Tuning a minibinder against a Nocardioides acetyltransferase

The target is a GNAT family acetyltransferase from Nocardioides. Its site centers on an exposed β-strand edge and the neighboring helices.

Target sequence: MLVELATHENSAHAVQASTEAWRRMLAHPAVVVLIAYVGEQPVGYVSGIRQLNLWVGEDIFAMDDLYVRAKARDRGIGGRLMAALAEFAAESDLLVTWGVREDNDAGHRFYRRLGATLRTKIVASWQPHAYRAYLDARS

Starting binder, 67 residues: MIIIIIIIIQVEPDDDGTPVVVLNAIVYVIDDDGDEDIYRYVVPADVDKLEKPISITIERLSSRRRR

A model of the two together, with the target as the first chain:
Amino acid sequence: MLVELATHENSAHAVQASTEAWRRMLAHPAVVVLIAYVGEQPVGYVSGIRQLNLWVGEDIFAMDDLYVRAKARDRGIGGRLMAALAEFAAESDLLVTWGVREDNDAGHRFYRRLGATLRTKIVASWQPHAYRAYLDARS
Amino acid sequence: MIIIIIIIIQVEPDDDGTPVVVLNAIVYVIDDDGDEDIYRYVVPADVDKLEKPISITIERLSSRRRR
């Protein structure tokens, strides 16, 4: 049975790709996905991974960004998704963490209304091609 | 009347420890006055059966507007 996960702009084609994503989800049981519908229309989602955080010394929930379709944004969908996420997190008192773009002012206001603490930090990434180049240069 | 459904998809071990996809649903039924009723459902899902859509039907058998 195929769960109808039709996300924002990726309709039936995204659902077919989701079959492989579902198989990966079973290989990674820490993944949680929440999808909001108005009637039969998918209008938003949030997802993330429960993981051990070495700084906290406990499990946390590392959330992806919350997405709500533009035509559904005045219906409280974001708040309902976050409330459902909070209920999930409350089962184990999980810290929920996520990133938000610096230029997303509406997101900042929304998350502050939830009681989230926002702070700026630089996030770095090191792609395989770059660290391989670094290793080659050392030799 | 507005119906909002939140589907929560996660993997849980069954009694044998086998990973099983579990669907939880929170259904909000909001009337024209803004009054809200909340219903919660659990739907066990086999991963092999995820190839077809799951339909969630709001039925009036037990939870609709009864006292």

At the start, the binder's isoleucine-rich first strand forms backbone hydrogen bonds with target V33, I35, Y37 and G39. Its third strand makes salt bridges to target R80 and E87, and its helix touches target M1, W22 and R23. All structures and outcomes here are computed, so every statement about binding is a prediction from a modeled interface and not a measurement. Each candidate is made from, and compared with, the best design so far, called the template.

1. I58->V leaves predicted affinity about the same, and the template stays. Neither side chain at this helix position keeps a steady hold on the target, which may be why losing a methyl group matters little. The pose shifts, and binder I6 leaves target R80.

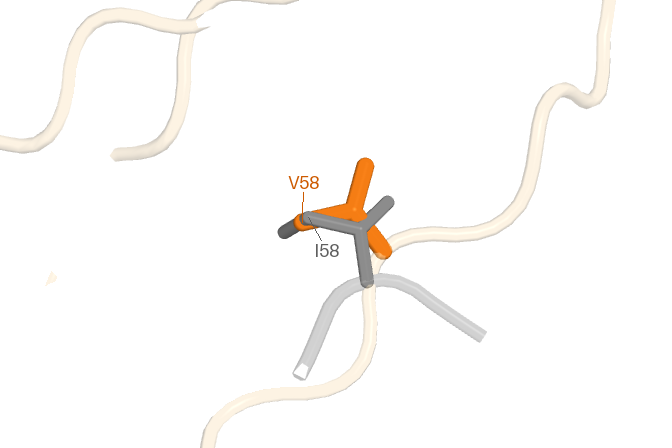
I58->V, with the old side chain gray and the new one orange; target residues, blue in close-ups, are too distant to appear. In every panel, a dashed line is a polar contact in that particular model; the text counts only contacts that most of the models share.

2. I56->R is favored by the calculation and becomes the template. Neither residue at this helix position contacts the target steadily, but binder I58 now rests against target Y37 and E40. The benefit may be indirect, since arginine tolerates solvent better than isoleucine does.

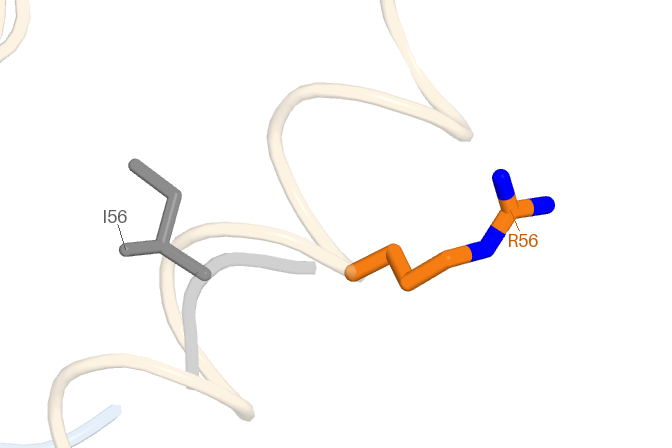
I56->R, with the old binder laid onto the new pose and no target residue near enough to draw.

3. I5->V with I6->T scores far below the template and is dropped. In the template's first strand, I5 hydrogen-bonds to the backbone of target Y37, and I6 nestles among target L34, A36, R80 and L81. The candidate cannot be placed reliably. A polar threonine in that largely hydrophobic patch is a plausible cause, though the two changes are not separated.

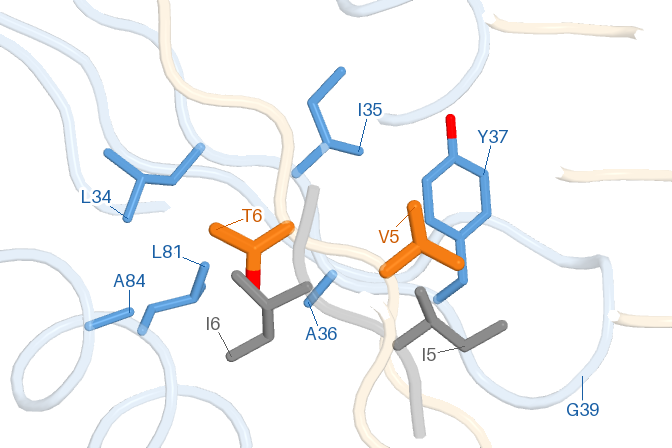
I5->V and I6->T laid onto the earlier pose, with target L34, A36, Y37, L81 and A84 among the residues shown.

4. E59->R has an essentially neutral predicted effect and is not kept. On the helix, glutamate only grazes target E40, while arginine lies against it. The opposite charges look attractive, but no salt bridge appears.

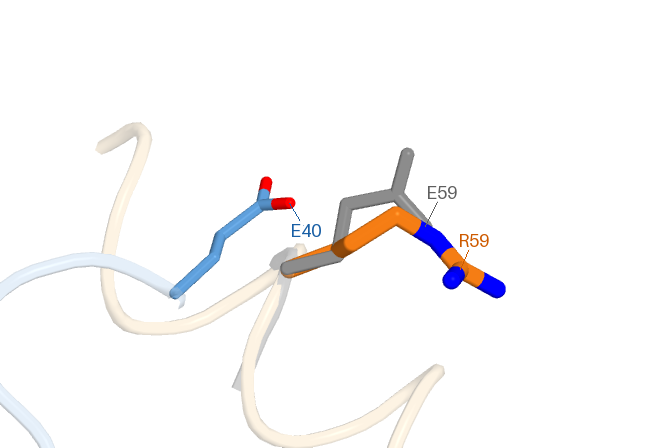
E59->R beside target E40.

5. K52->E with S62->V is expected to enhance affinity, and both helix changes carry forward. Position 52 has no steady contact before or after. At 62, serine's hydrogen bond to the backbone of target G39 gives way to valine packing against target G39 and E40, and binder I54 picks up target Y37. Added packing may outweigh the lost bond, but either change could be responsible.

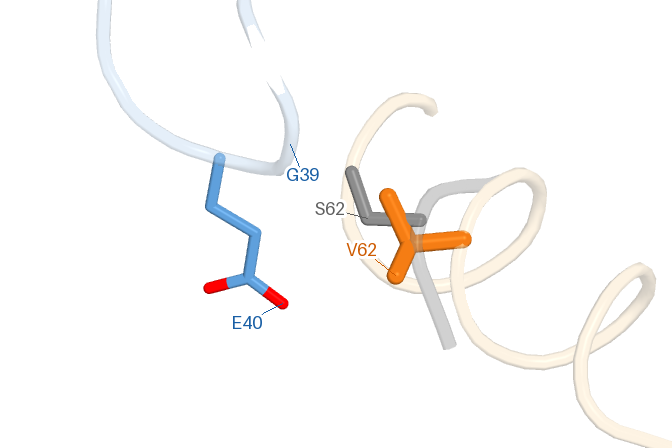
S62->V beside target G39 and E40.

6. With I58->E and E59->D, predicted affinity decreases sharply, so the template stands. Binder I58 lies against target Y37 and E40, and binder E59 brushes E40, but neither replacement holds a contact. The pose shifts, separating binder I54 from target Y37 and binder V62 from target G39. Putting an acid in place of a hydrophobic group beside target E40 may repel the helix.

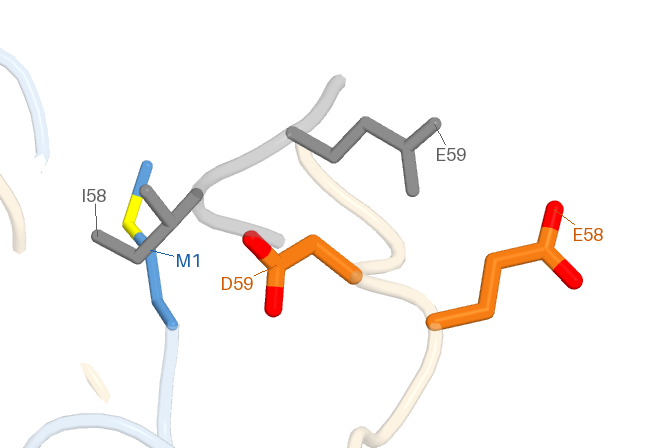
I58->E and E59->D with target M1, the old binder laid onto the new pose.

7. V27->T with E51->M scores above the template and replaces it. Position 27, on the second strand, has no steady contact either way. On the helix, E51 only skims target M1 and L2, whereas methionine meets target L26, a reasonable hydrophobic match. The pose shifts: binder I6, I7 and V11 gain target A84, I35 and A27, respectively, while binder I54 and I58 leave target Y37, and I58 also leaves E40. The benefit may come from this reseating, and cannot be assigned to one change.

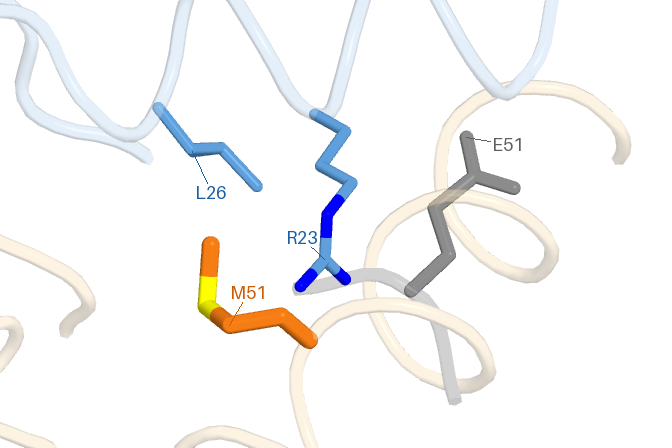
E51->M near target R23 and L26, the old binder laid onto the new pose.

8. T57->I is strongly disfavored by the calculation and is discarded. This helix threonine fits against target I35 and P42; isoleucine keeps P42 but trades I35 for Y37. Despite new contacts with target Y67 and V15, binder I7, I9 and R65 lose packing against target I35, L26 and D65, respectively. The larger side chain may disturb how helix and strand sit together.

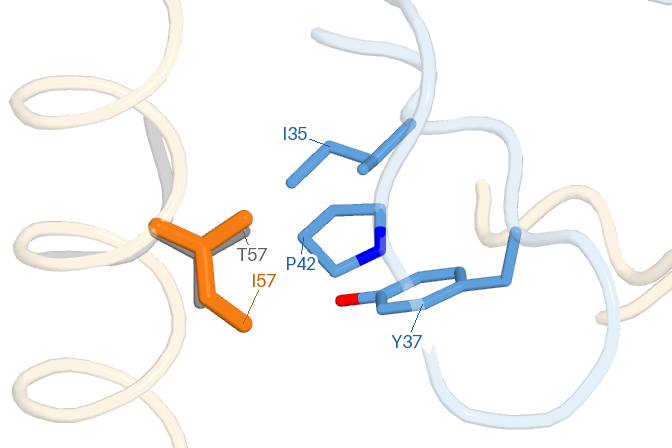
T57->I with target I35, Y37 and P42.

9. For L61->V, the predicted effect is strongly negative, and leucine stays. From the helix, L61 reaches target P42, V43, G44, Y45 and R69, while valine holds none of them. The pose shifts and binder M51 exchanges target L26 for E40; a new salt bridge from binder D48 to target R23 does not compensate. Branching next to the backbone probably suits both this patch and the helix less well.

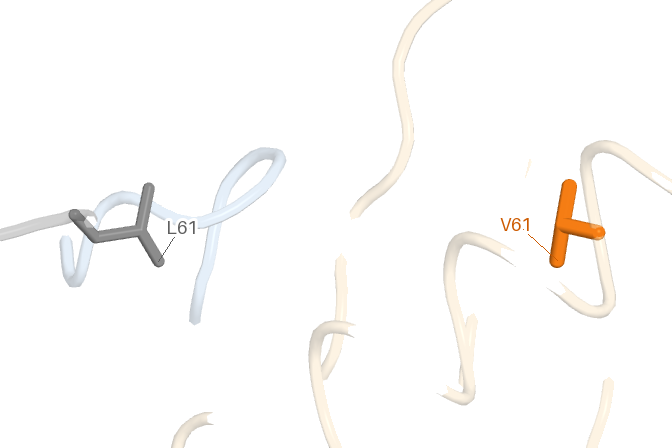
L61->V, the old binder laid onto the new pose, with no target residue in drawing range.

10. I4->Q with R65->K is expected to reduce affinity greatly, and neither is kept. Binder I4 lies against target I77 and R80. Glutamine retains I77 and hydrogen-bonds to target R80 and the R75 backbone. On the helix, lysine preserves arginine's contact with target Y67 and salt bridge to target D65. These local contacts do not explain the drop, though binder I6, I7 and I9 all lose some packing.

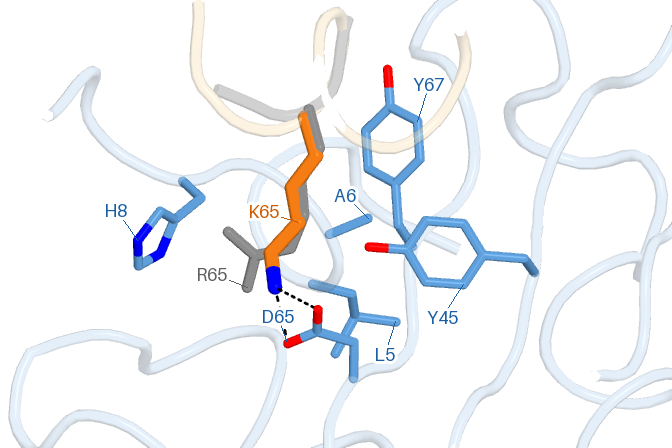
R65->K among target L5, A6, H8, Y45, D65 and Y67.

11. With D48->E, predicted affinity increases, giving a new template. Both acids at this helix position make only glancing contact with target R23. Farther along, binder S63 gains a hydrogen bond to target Q16, but nothing at position 48 itself accounts for the result.

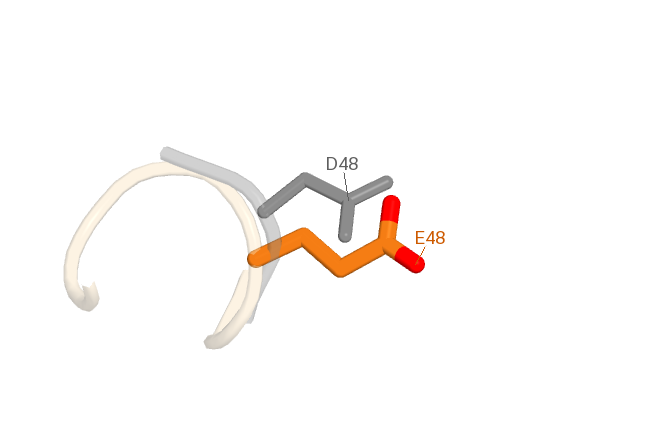
D48->E, with no target residue close enough to show.

12. I58->E with R64->F scores far below the template and is set aside. By now binder I58 sits among target W22, L26, V33 and I35, and binder R64 lies against target Y67 and R69. Neither replacement keeps a contact, and the shifted pose also pulls binder S55 away. The cost of burying a charge probably outweighs any relief from separating the two arginines, though the phenylalanine may contribute too.

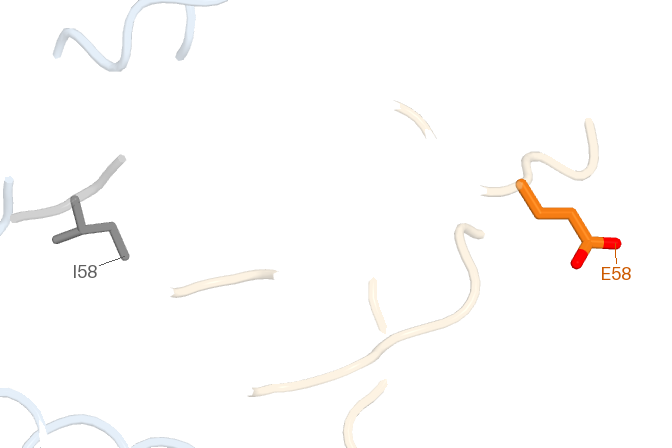
I58->E, the old binder laid onto the new pose, with no target residue near enough to appear.

13. E59->R, tried on the current template, is disfavored by the calculation and dropped. Both side chains now touch target S18 and T19, but binder I9, S63 and R65 lose contacts with target V33, Q16 and E4, respectively. The same change is neutral in candidate 4, so its effect seems to depend on the surroundings.

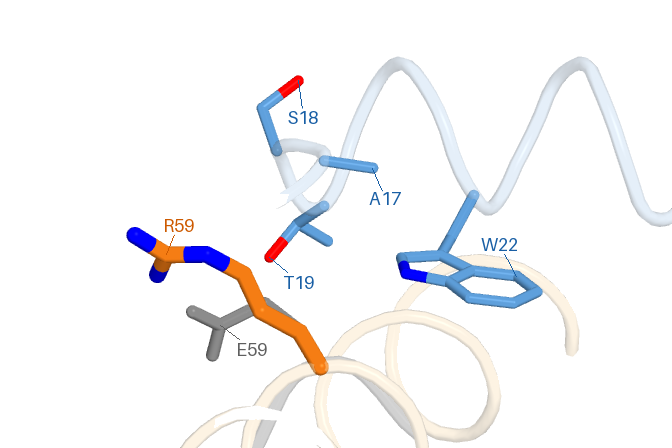
E59->R beside target A17, S18, T19 and W22.

14. I9->Y has a strongly negative predicted effect, so isoleucine remains. Tyrosine keeps the first strand's backbone hydrogen bond to target V33 but loses side-chain packing with target L26, V33 and I35. Binder V11 also leaves target P29. The ring is probably too bulky for this spot.

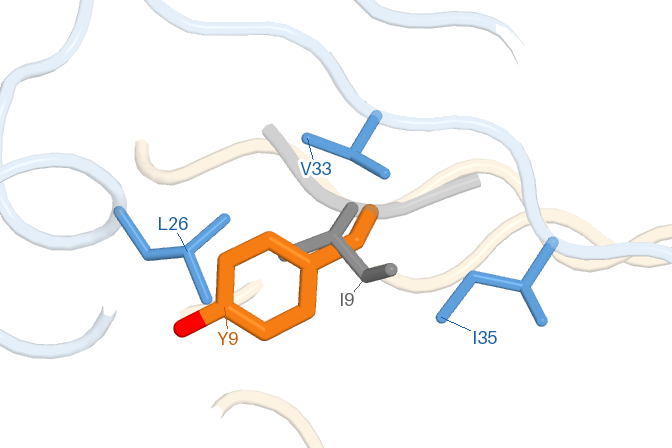
I9->Y with target L26, V33 and I35.

15. I26->L scores below the template and is not adopted. Both isomers touch target A84 from the second strand, and binder R65 loses target E4 elsewhere. The contacts offer no clear explanation.

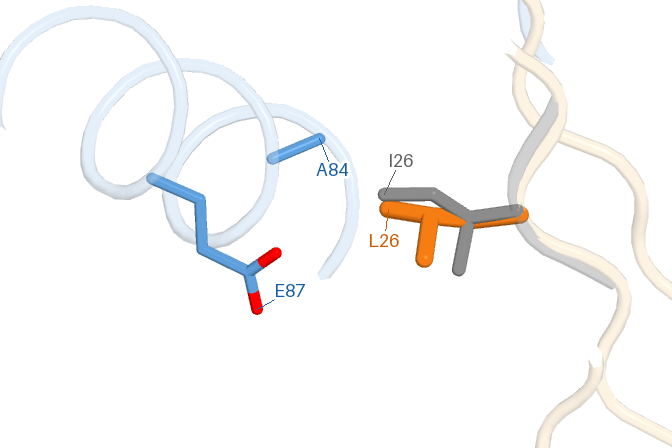
I26->L near target A84 and E87.

16. With L61->I and R66->L, predicted affinity decreases steeply, and the template is unchanged. Isoleucine still covers target P42 through Y45, exchanging R69 for Y67, and position 66 still touches target Q16. Binder R65 gains target Y45, but binder I9, Q10 and S63 lose target L26, F88 and Q16, respectively. As with valine, β-branching at 61 may be the problem, although the change at 66 cannot be excluded.

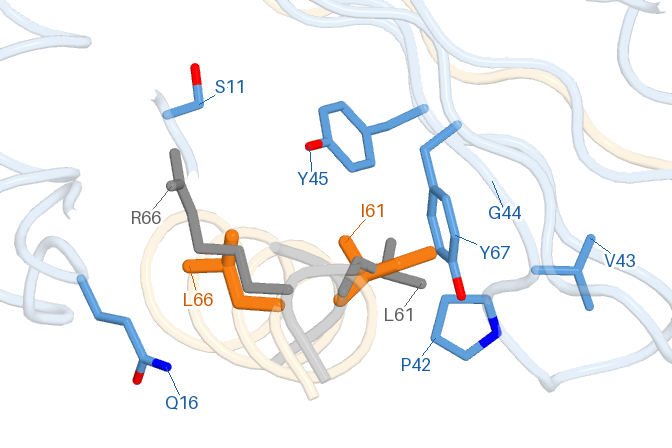
L61->I and R66->L with target S11, Q16, P42 through Y45, and Y67.

17. I5->T is favored by the calculation and is kept. The backbone hydrogen bond to target Y37 persists, while binder V11 gains target H28 and binder R65 loses target E4. Threonine suits β-strands and may serve better where only the backbone engages the target, but the contacts do not settle why.

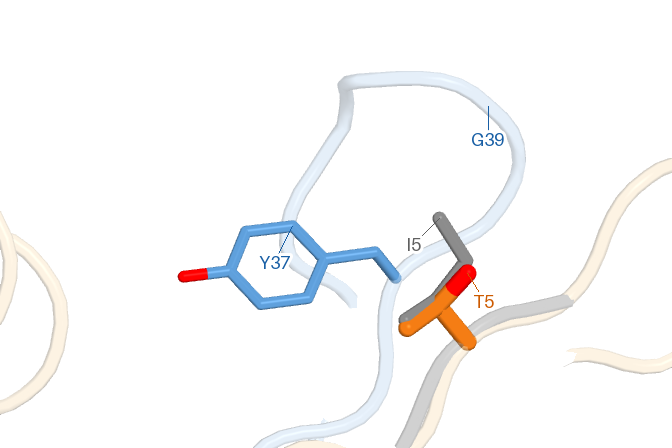
I5->T beside target Y37 and G39.

Candidate 17 is the best design overall and scores far above the start. It carries I5->T, V27->T, D48->E, E51->M, K52->E, I56->R and S62->V, and its interface is predicted with confidence.

Final binder: MIIITIIIIQVEPDDDGTPVVVLNAITYVIDDDGDEDIYRYVVPADVEKLMEPISRTIERLVSRRRR

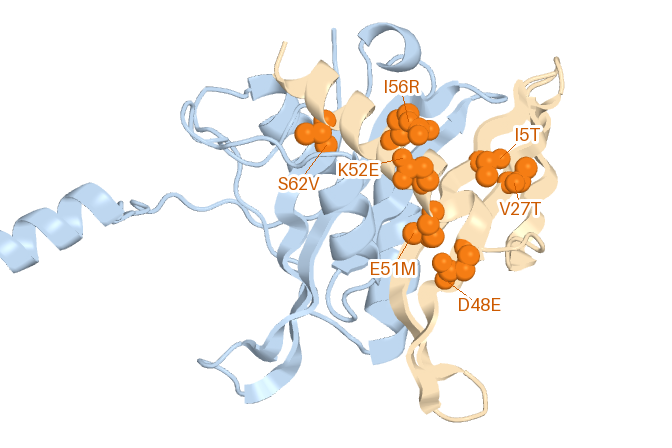
The final complex, with the target pale blue, the binder pale orange, and side chains that differ from the start as orange spheres.

For this target, the predictions favor a binder strand that pairs with the exposed edge through the backbone of positions 3, 5, 7 and 9. Isoleucines at 4 and 6 cover the target helix from I77 to A84, and another at 9 fits target L26, V33 and I35. Position 5 can be polar.

Along the binder helix, they favor methionine at 51 against target L26, a small threonine at 57, isoleucine at 58 in the hydrophobic patch by target W22, leucine at 61 across target P42 through Y45, and valine at 62 near target W22 and Y45. Salt bridges surround this core in the final model: binder E48 and E52 meet target R23, while binder E36, R40 and R65 meet target R80, E87 and D65, respectively.

The predictions argue against extra bulk at binder positions 9 and 57, valine at 61, leucine at 26 and, in the final pose, arginine at 59. Polar residues at 4 or 6, an acid at 58 and isoleucine at 61 also look unfavorable, though that evidence comes only from paired changes.